# Varying a minibinder against a polyketide cyclase/dehydrase

A tryptophan on a β-strand, with an arginine-rich stretch nearby, marked the binding site on this target, a polyketide cyclase/dehydrase from Mycobacteriales. All structures and outcomes here were computed, and none was checked by experiment.

Target sequence: MNPARAERDLDESIRIHAAPDRVWSLLIDPRTMTQASPELFATTRRRRGPLRAGETFVGWNRNGLALWPTVNTVTAFDIGREIAWHTRSSGAVWTYTLTADADGTVLRERRRLPDGASATARLFARVLLGGIERHTDELSEHVSATLAWIKSAAESAPGDDRPE

Starting binder, 81 residues: EEDEFVARQFLVVDFILSGDVYFEPENATEEDERLSSEEERKKAFGIFAFFILRNLAAMPGAATSPSAKKLTADILAELAQ

Computed backbone of the complex, before any changes:
């Protein structure tokens, strides 16, 4: 089986009718990701409050009956422009980039595997998630769902309860 | 492989046991708000232990891996405290 499909970049964008500062405040709130992600349901952190540069945290994940922790480190933190974190177990780098446009923000979500899918990720996915290619296809759908959730949240409050 | 998976779990153990921790679910419950840092640590470790022991039991070769046996023994010793 060729693993190249499982190692592909996941890369999607969505246009949000809200200011970049509003979208940024959501991205650095860890409860945004637990609400927006189909897999991540909780975190364990060293402190409360917004995410910070260099912070390490445990993410708690579920998919069907599978439950697992991840260790994540915030590796990029450019206020109002970009946040990224590296997940030690999978080797994944998740990146969220904001670009202002004429009347809102383009939010880009990417998942990269700079060193390919790790042996740990392959074994875990094979045993518990139906295989790494199947799980990668699910993650592609999760990227879309996460972006849609963040768009809805950013456009609904506090200054825009209706998207149009 | 199994040894690499187990090595990653020791990072989680170290994170939970080495300092203050706070559990942040998507929807906070009434009891979560009142926990001390030590109580939060015990809760986080209990969740970790449950997940990892289930996962190790499901993985081929885990019973014969020395590192998995050490992780299991360390988890059980910590739970006994």

In the starting model, the binder's first and third helices met around target W60, while its short strand paired with target T43 and R45. Each mutant was compared with the parent sequence, meaning the best design at that point, and only a predicted improvement replaced that parent.

## 1. F15Y

With F15Y installed, the binder was predicted to be equivalent to the parent sequence. Tyrosine occupied much the same site, against target T44, R46 and T56 through V58. It added hydrogen bonds to the R46 and T56 backbones but lost packing on R45. The cost of stripping water from its hydroxyl may have offset the new bonds.

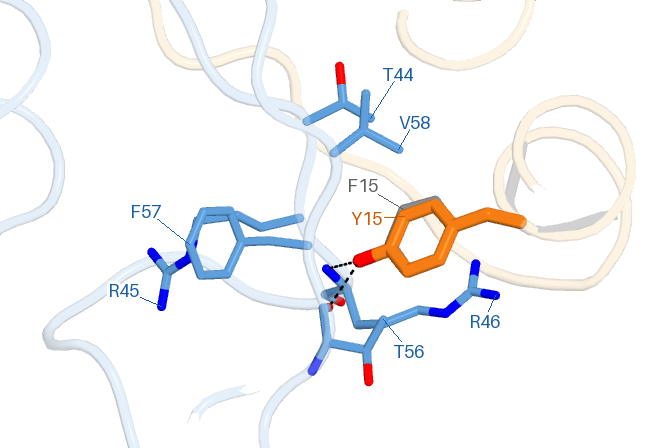
F15Y, with the old side chain gray, the new one orange, and target T44 through R46 and T56 through V58 blue. Here and below, any dashes link polar atoms that lie close in one sampled model; a bond that most other predictions lack is treated as absent in the text.

## 2. Y22T and E24N

Compared with the parent sequence, Y22T with E24N was predicted to reduce affinity sharply. On the binder's strand, Y22 had lain against target R46 through R48, and E24 had formed a salt bridge with target R45. The mutant could not be placed reliably, so losing the ring, the charge or both was only a plausible cause.

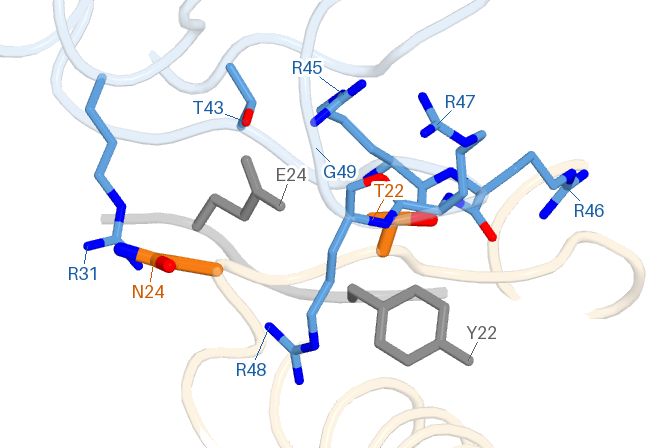
Y22T and E24N overlaid on the parent's pose, near target T43 and R45 through R48.

## 3. F51I

Incorporating F51I boosted predicted affinity, and the mutation was carried forward. In the third helix, isoleucine kept contact with target W60 and L67 while giving up F41 and W68. Elsewhere, binder E4 lost its hydrogen bond to target T120, and binder R8 no longer crowded the like charge of target R88. The smaller side chain may have let the helices settle better.

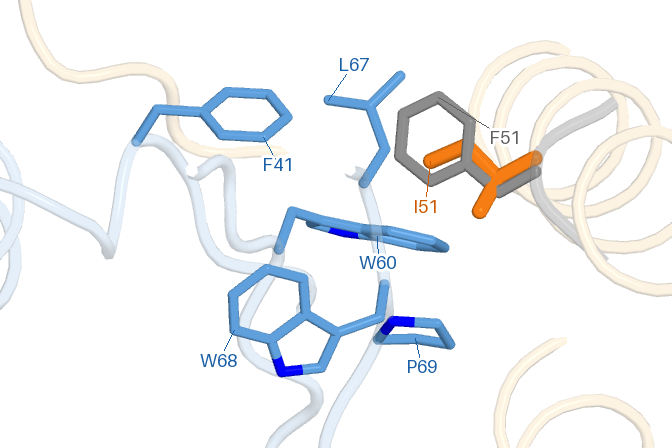
F51I among target F41, W60, L67, W68 and P69.

## 4. S18W

The S18W mutant was predicted to bind far more weakly than the parent sequence. Serine, late in the first helix, had hydrogen-bonded to target R46. No dependable model of the new complex emerged, but a bulky indole probably could not take over this small polar role.

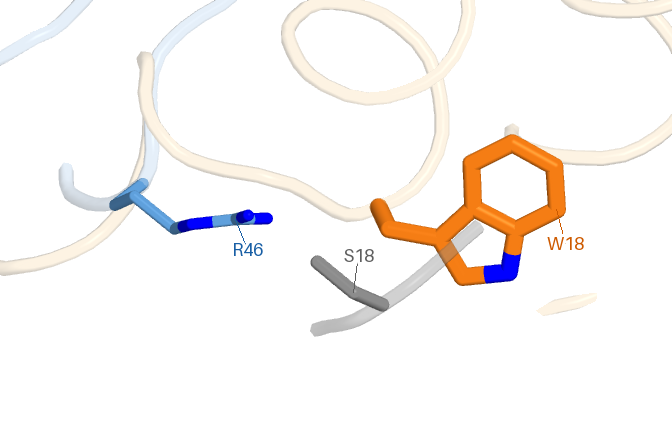
S18W overlaid on the parent's pose beside target R46.

## 5. E4Q, P25S and E26I

Once the binder acquired E4Q, P25S and E26I, the complex was expected to be about as stable as before. Binder position 4 still only grazed target T120, and S25 now rested on target A42. Binder I26 stayed against target T34 and Q35 but lost backbone hydrogen bonds with Q35 and F41. Gains and losses may have cancelled.

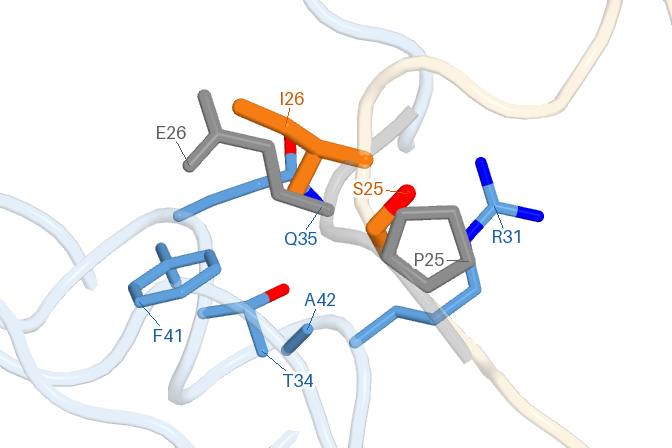
P25S and E26I near target T34, Q35, F41 and A42.

## 6. I47L

For I47L, predicted affinity went up, and the mutation joined the parent sequence. This third-helix residue retained target W60 and now reached target F41 as well, suggesting that leucine's branching better fitted the aromatic pair. The gain came even though binder R8 again approached target R88.

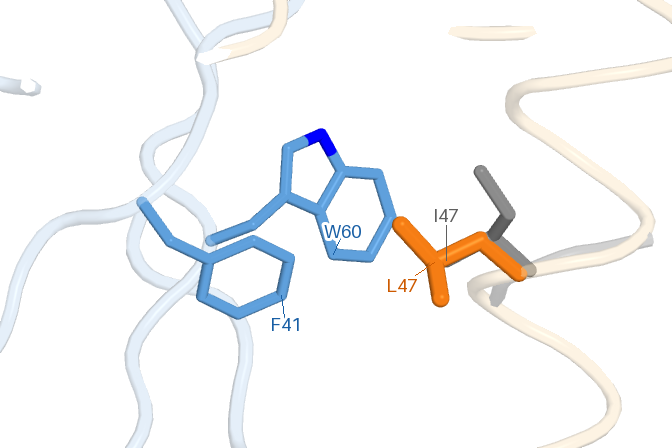
I47L beside target F41 and W60.

## 7. E24R

With E24R installed, the design was predicted to be an inferior binder. The strand residue lost its salt bridge to target R45 and its backbone pairing with T43, and the binder shifted. Arginine instead engaged target T34, S37, L40 and F41, while binder F5 left target T120. Repulsion from target R45 probably encouraged the rearrangement.

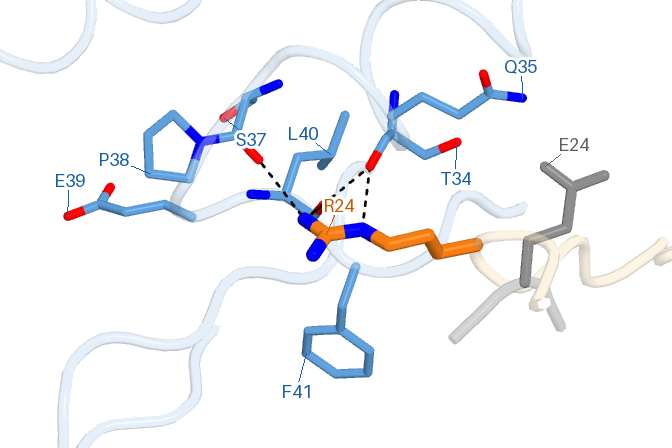
E24R near target T34, S37, L40 and F41, with the old binder overlaid on the new pose.

## 8. F50Y

Relative to the parent sequence, F50Y was predicted to preserve affinity. Phenylalanine in the third helix had leaned on target L67, whereas tyrosine merely brushed it. That contact apparently contributed little.

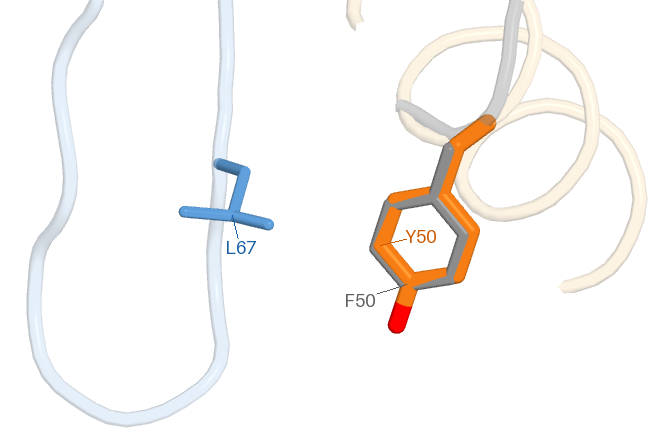
F50Y beside target L67.

## 9. E4L and E24D

Incorporating E4L and E24D greatly reduced predicted affinity. Binder E4 had hardly reached target T120, while E24 had bonded with target T43 and R45. Aspartate keeps the charge but is shorter, so it may have missed the salt bridge. That remained an inference, since the mutant's placement was uncertain and neither mutation was tested alone.

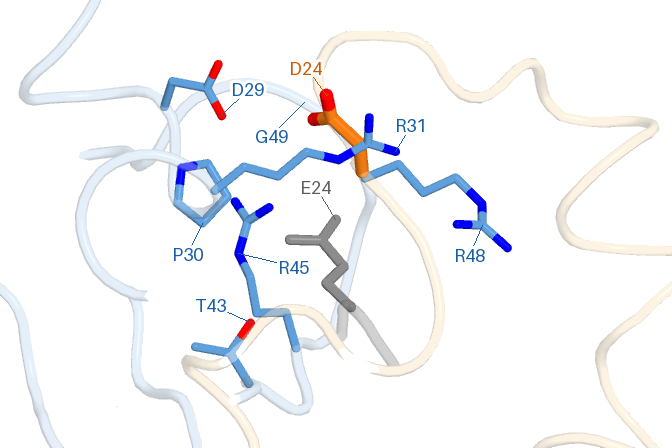
E24D overlaid on the parent's pose near target R31, T43 and R45.

## 10. R8H and E40H

The mutant bearing R8H and E40H was a stronger predicted binder than the parent sequence, and both mutations were kept. In the first helix, H8 settled against target S89 and removed the like-charge encounter with R88. In the third, H40 replaced a salt bridge to target R48 with a hydrogen bond. Largely neutral histidine may have relieved repulsion at position 8, though either mutation could have supplied the gain.

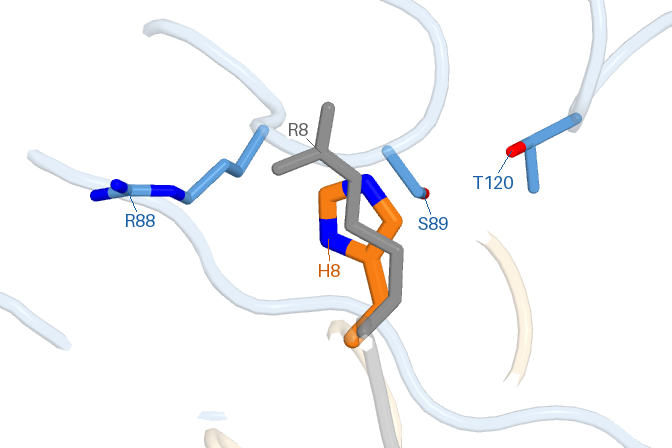
R8H near target R88, S89 and T120.

## 11. L11D

After the binder acquired L11D, the modelled complex was about as stable as before, and the mutation was set aside. This first-helix position still lay against target R88 and gained a salt bridge to it, while binder F50 slipped from target L67. Dehydrating the charges may have cost as much as pairing them returned.

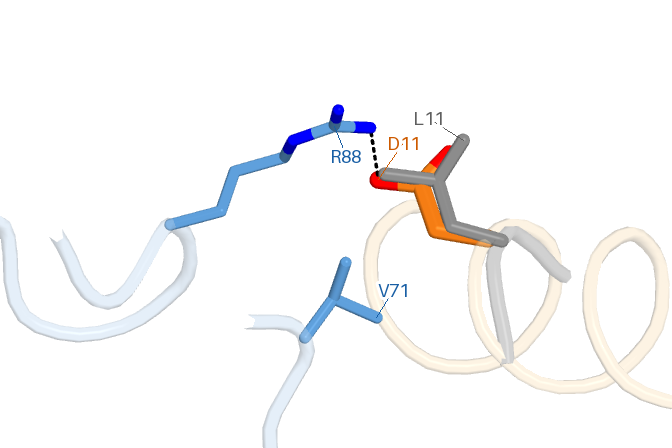
L11D near target V71 and R88.

## 12. E1D

For E1D, predicted affinity stayed essentially flat. The binder's first residue had touched target A119 and L123, and the shorter aspartate only skimmed them. Chain ends are often mobile, which may explain the tolerance.

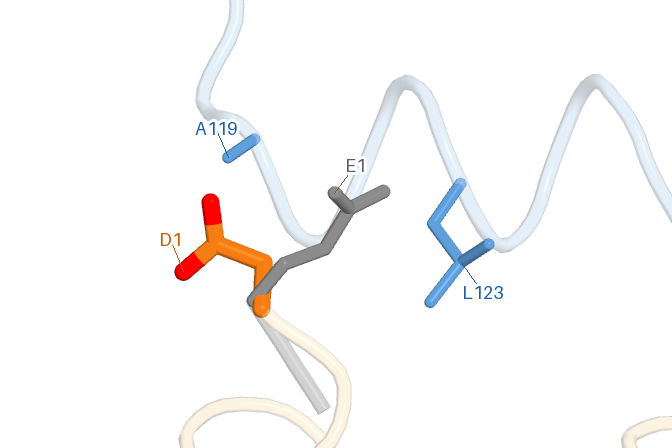
E1D near target A119 and L123.

## 13. E2L, L11D and F48A

With E2L, L11D and F48A installed, the design was predicted to be a superior binder and became the parent sequence. Binder L2 scarcely met target L123, D11 formed a salt bridge with target R88, and A48 still contacted target W60 from the third helix. Binder E4, F5 and H8 gained contacts with target T120, although packing on target L67 and P69 thinned.

Because L11D alone had changed little, the gain appeared to need at least one of its companions. Trimming position 48 may have let the helices reseat, but no mutant isolated that change.

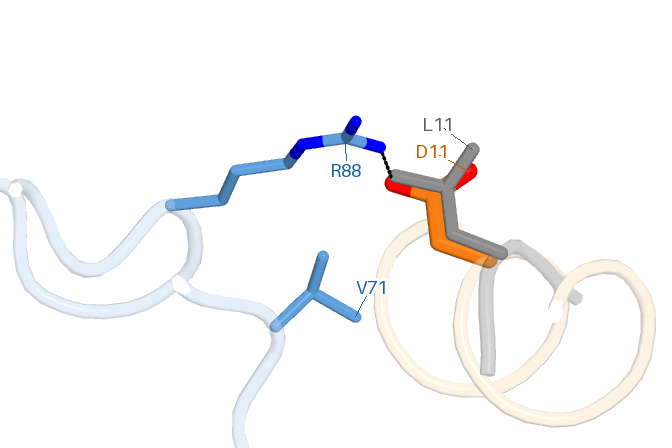
L11D beside target V71 and R88.

## 14. F15Y and E26I

Set against the parent sequence, F15Y with E26I was predicted to maintain affinity. Tyrosine again added hydrogen bonds to the backbones of target R46 and T56. In the binder's loop, isoleucine gave up a salt bridge to target R62, gained packing on Q35 and kept the backbone pairing with F41. These exchanges seemed either minor or balanced.

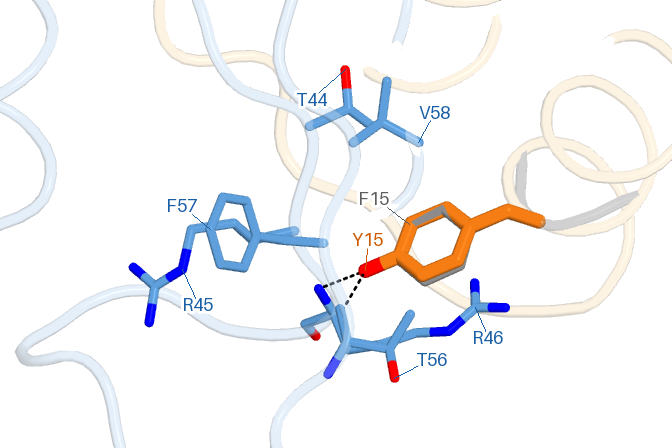
F15Y among target T44 through R46 and T56 through V58.

## 15. D11P, Y22F and F50Q

Incorporating D11P, Y22F and F50Q did not appreciably alter predicted affinity. Proline traded the salt bridge with target R88 for packing, and binder Q50 made no lasting contact. Binder F22 preserved both the backbone pairing with target R45 and the packing along R46 through R48, suggesting that tyrosine's hydroxyl was dispensable.

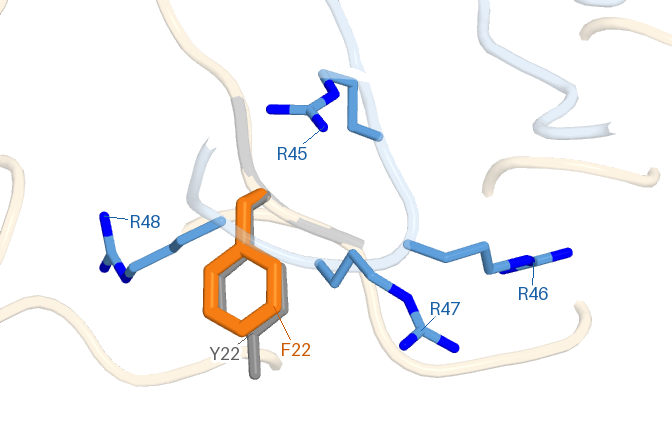
Y22F alongside target R45 through R48.

## 16. F5M, Y22W and E33A

When the binder acquired F5M, Y22W and E33A, the complex was expected to remain similarly stable. Methionine covered target T120, L123 and F124 as phenylalanine had. Tryptophan kept the strand pairing but lost packing on target R46, and alanine, in the second helix, lost a salt bridge to target R31. New contacts from binder N55 and M59 to target F124 and L128, respectively, may have compensated.

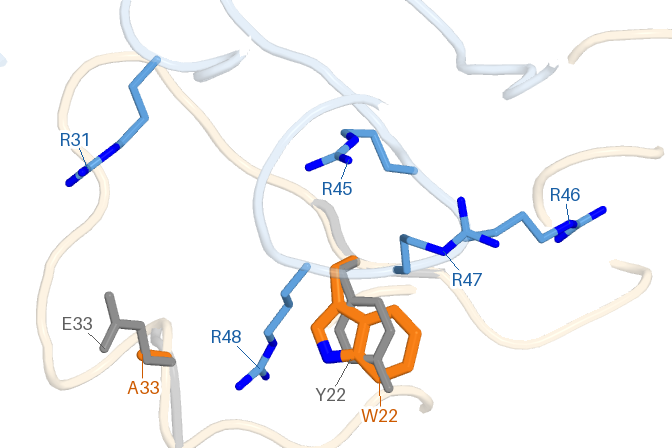
Y22W and E33A near target R31 and R45 through R48.

## The best design and what the target wanted

Mutant 13 was the best overall, with predicted binding far better than that of the starting binder. It carried E2L, R8H, L11D, E40H, I47L, F48A and F51I.

Final sequence: ELDEFVAHQFDVVDFILSGDVYFEPENATEEDERLSSEEHRKKAFGLAAFIILRNLAAMPGAATSPSAKKLTADILAELAQ

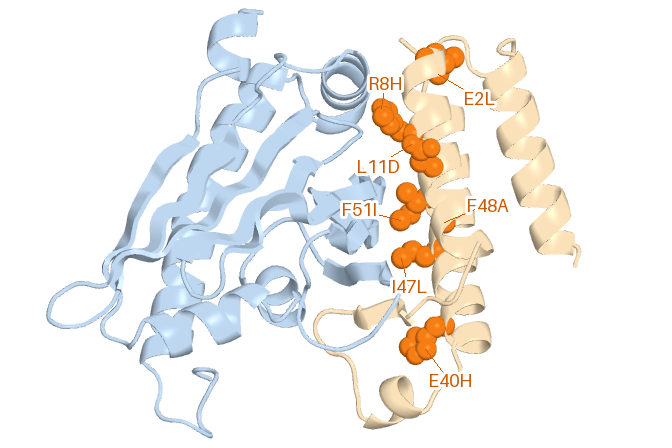
The whole final complex, with the target pale blue, the binder pale orange and side chains that differ from the start as orange spheres.

The predictions favored compact hydrophobic side chains where the third helix met target W60: leucine at binder position 47, isoleucine at 51 and, less certainly, alanine at 48. Binder I16 and F23, never varied, completed that patch. Aromatic rings suited binder positions 15 and 22 along the target's arginine-rich stretch, while nonpolar residues at 5 and 59 covered target L123 and F124.

Among polar contacts, the predictions favored keeping the binder's strand paired with target T43 and R45, with glutamate at position 24 and a small hydrogen-bonding serine nearby at 18. Histidines at binder positions 8 and 40 and aspartate at 11 belonged to improved designs only in combinations. The changes to avoid were bulk at 18, positive charge at 24 and, on the weaker evidence of double mutants, shortening residue 24 or removing the ring at 22. An added hydrogen bond or salt bridge did not by itself ensure better predicted binding.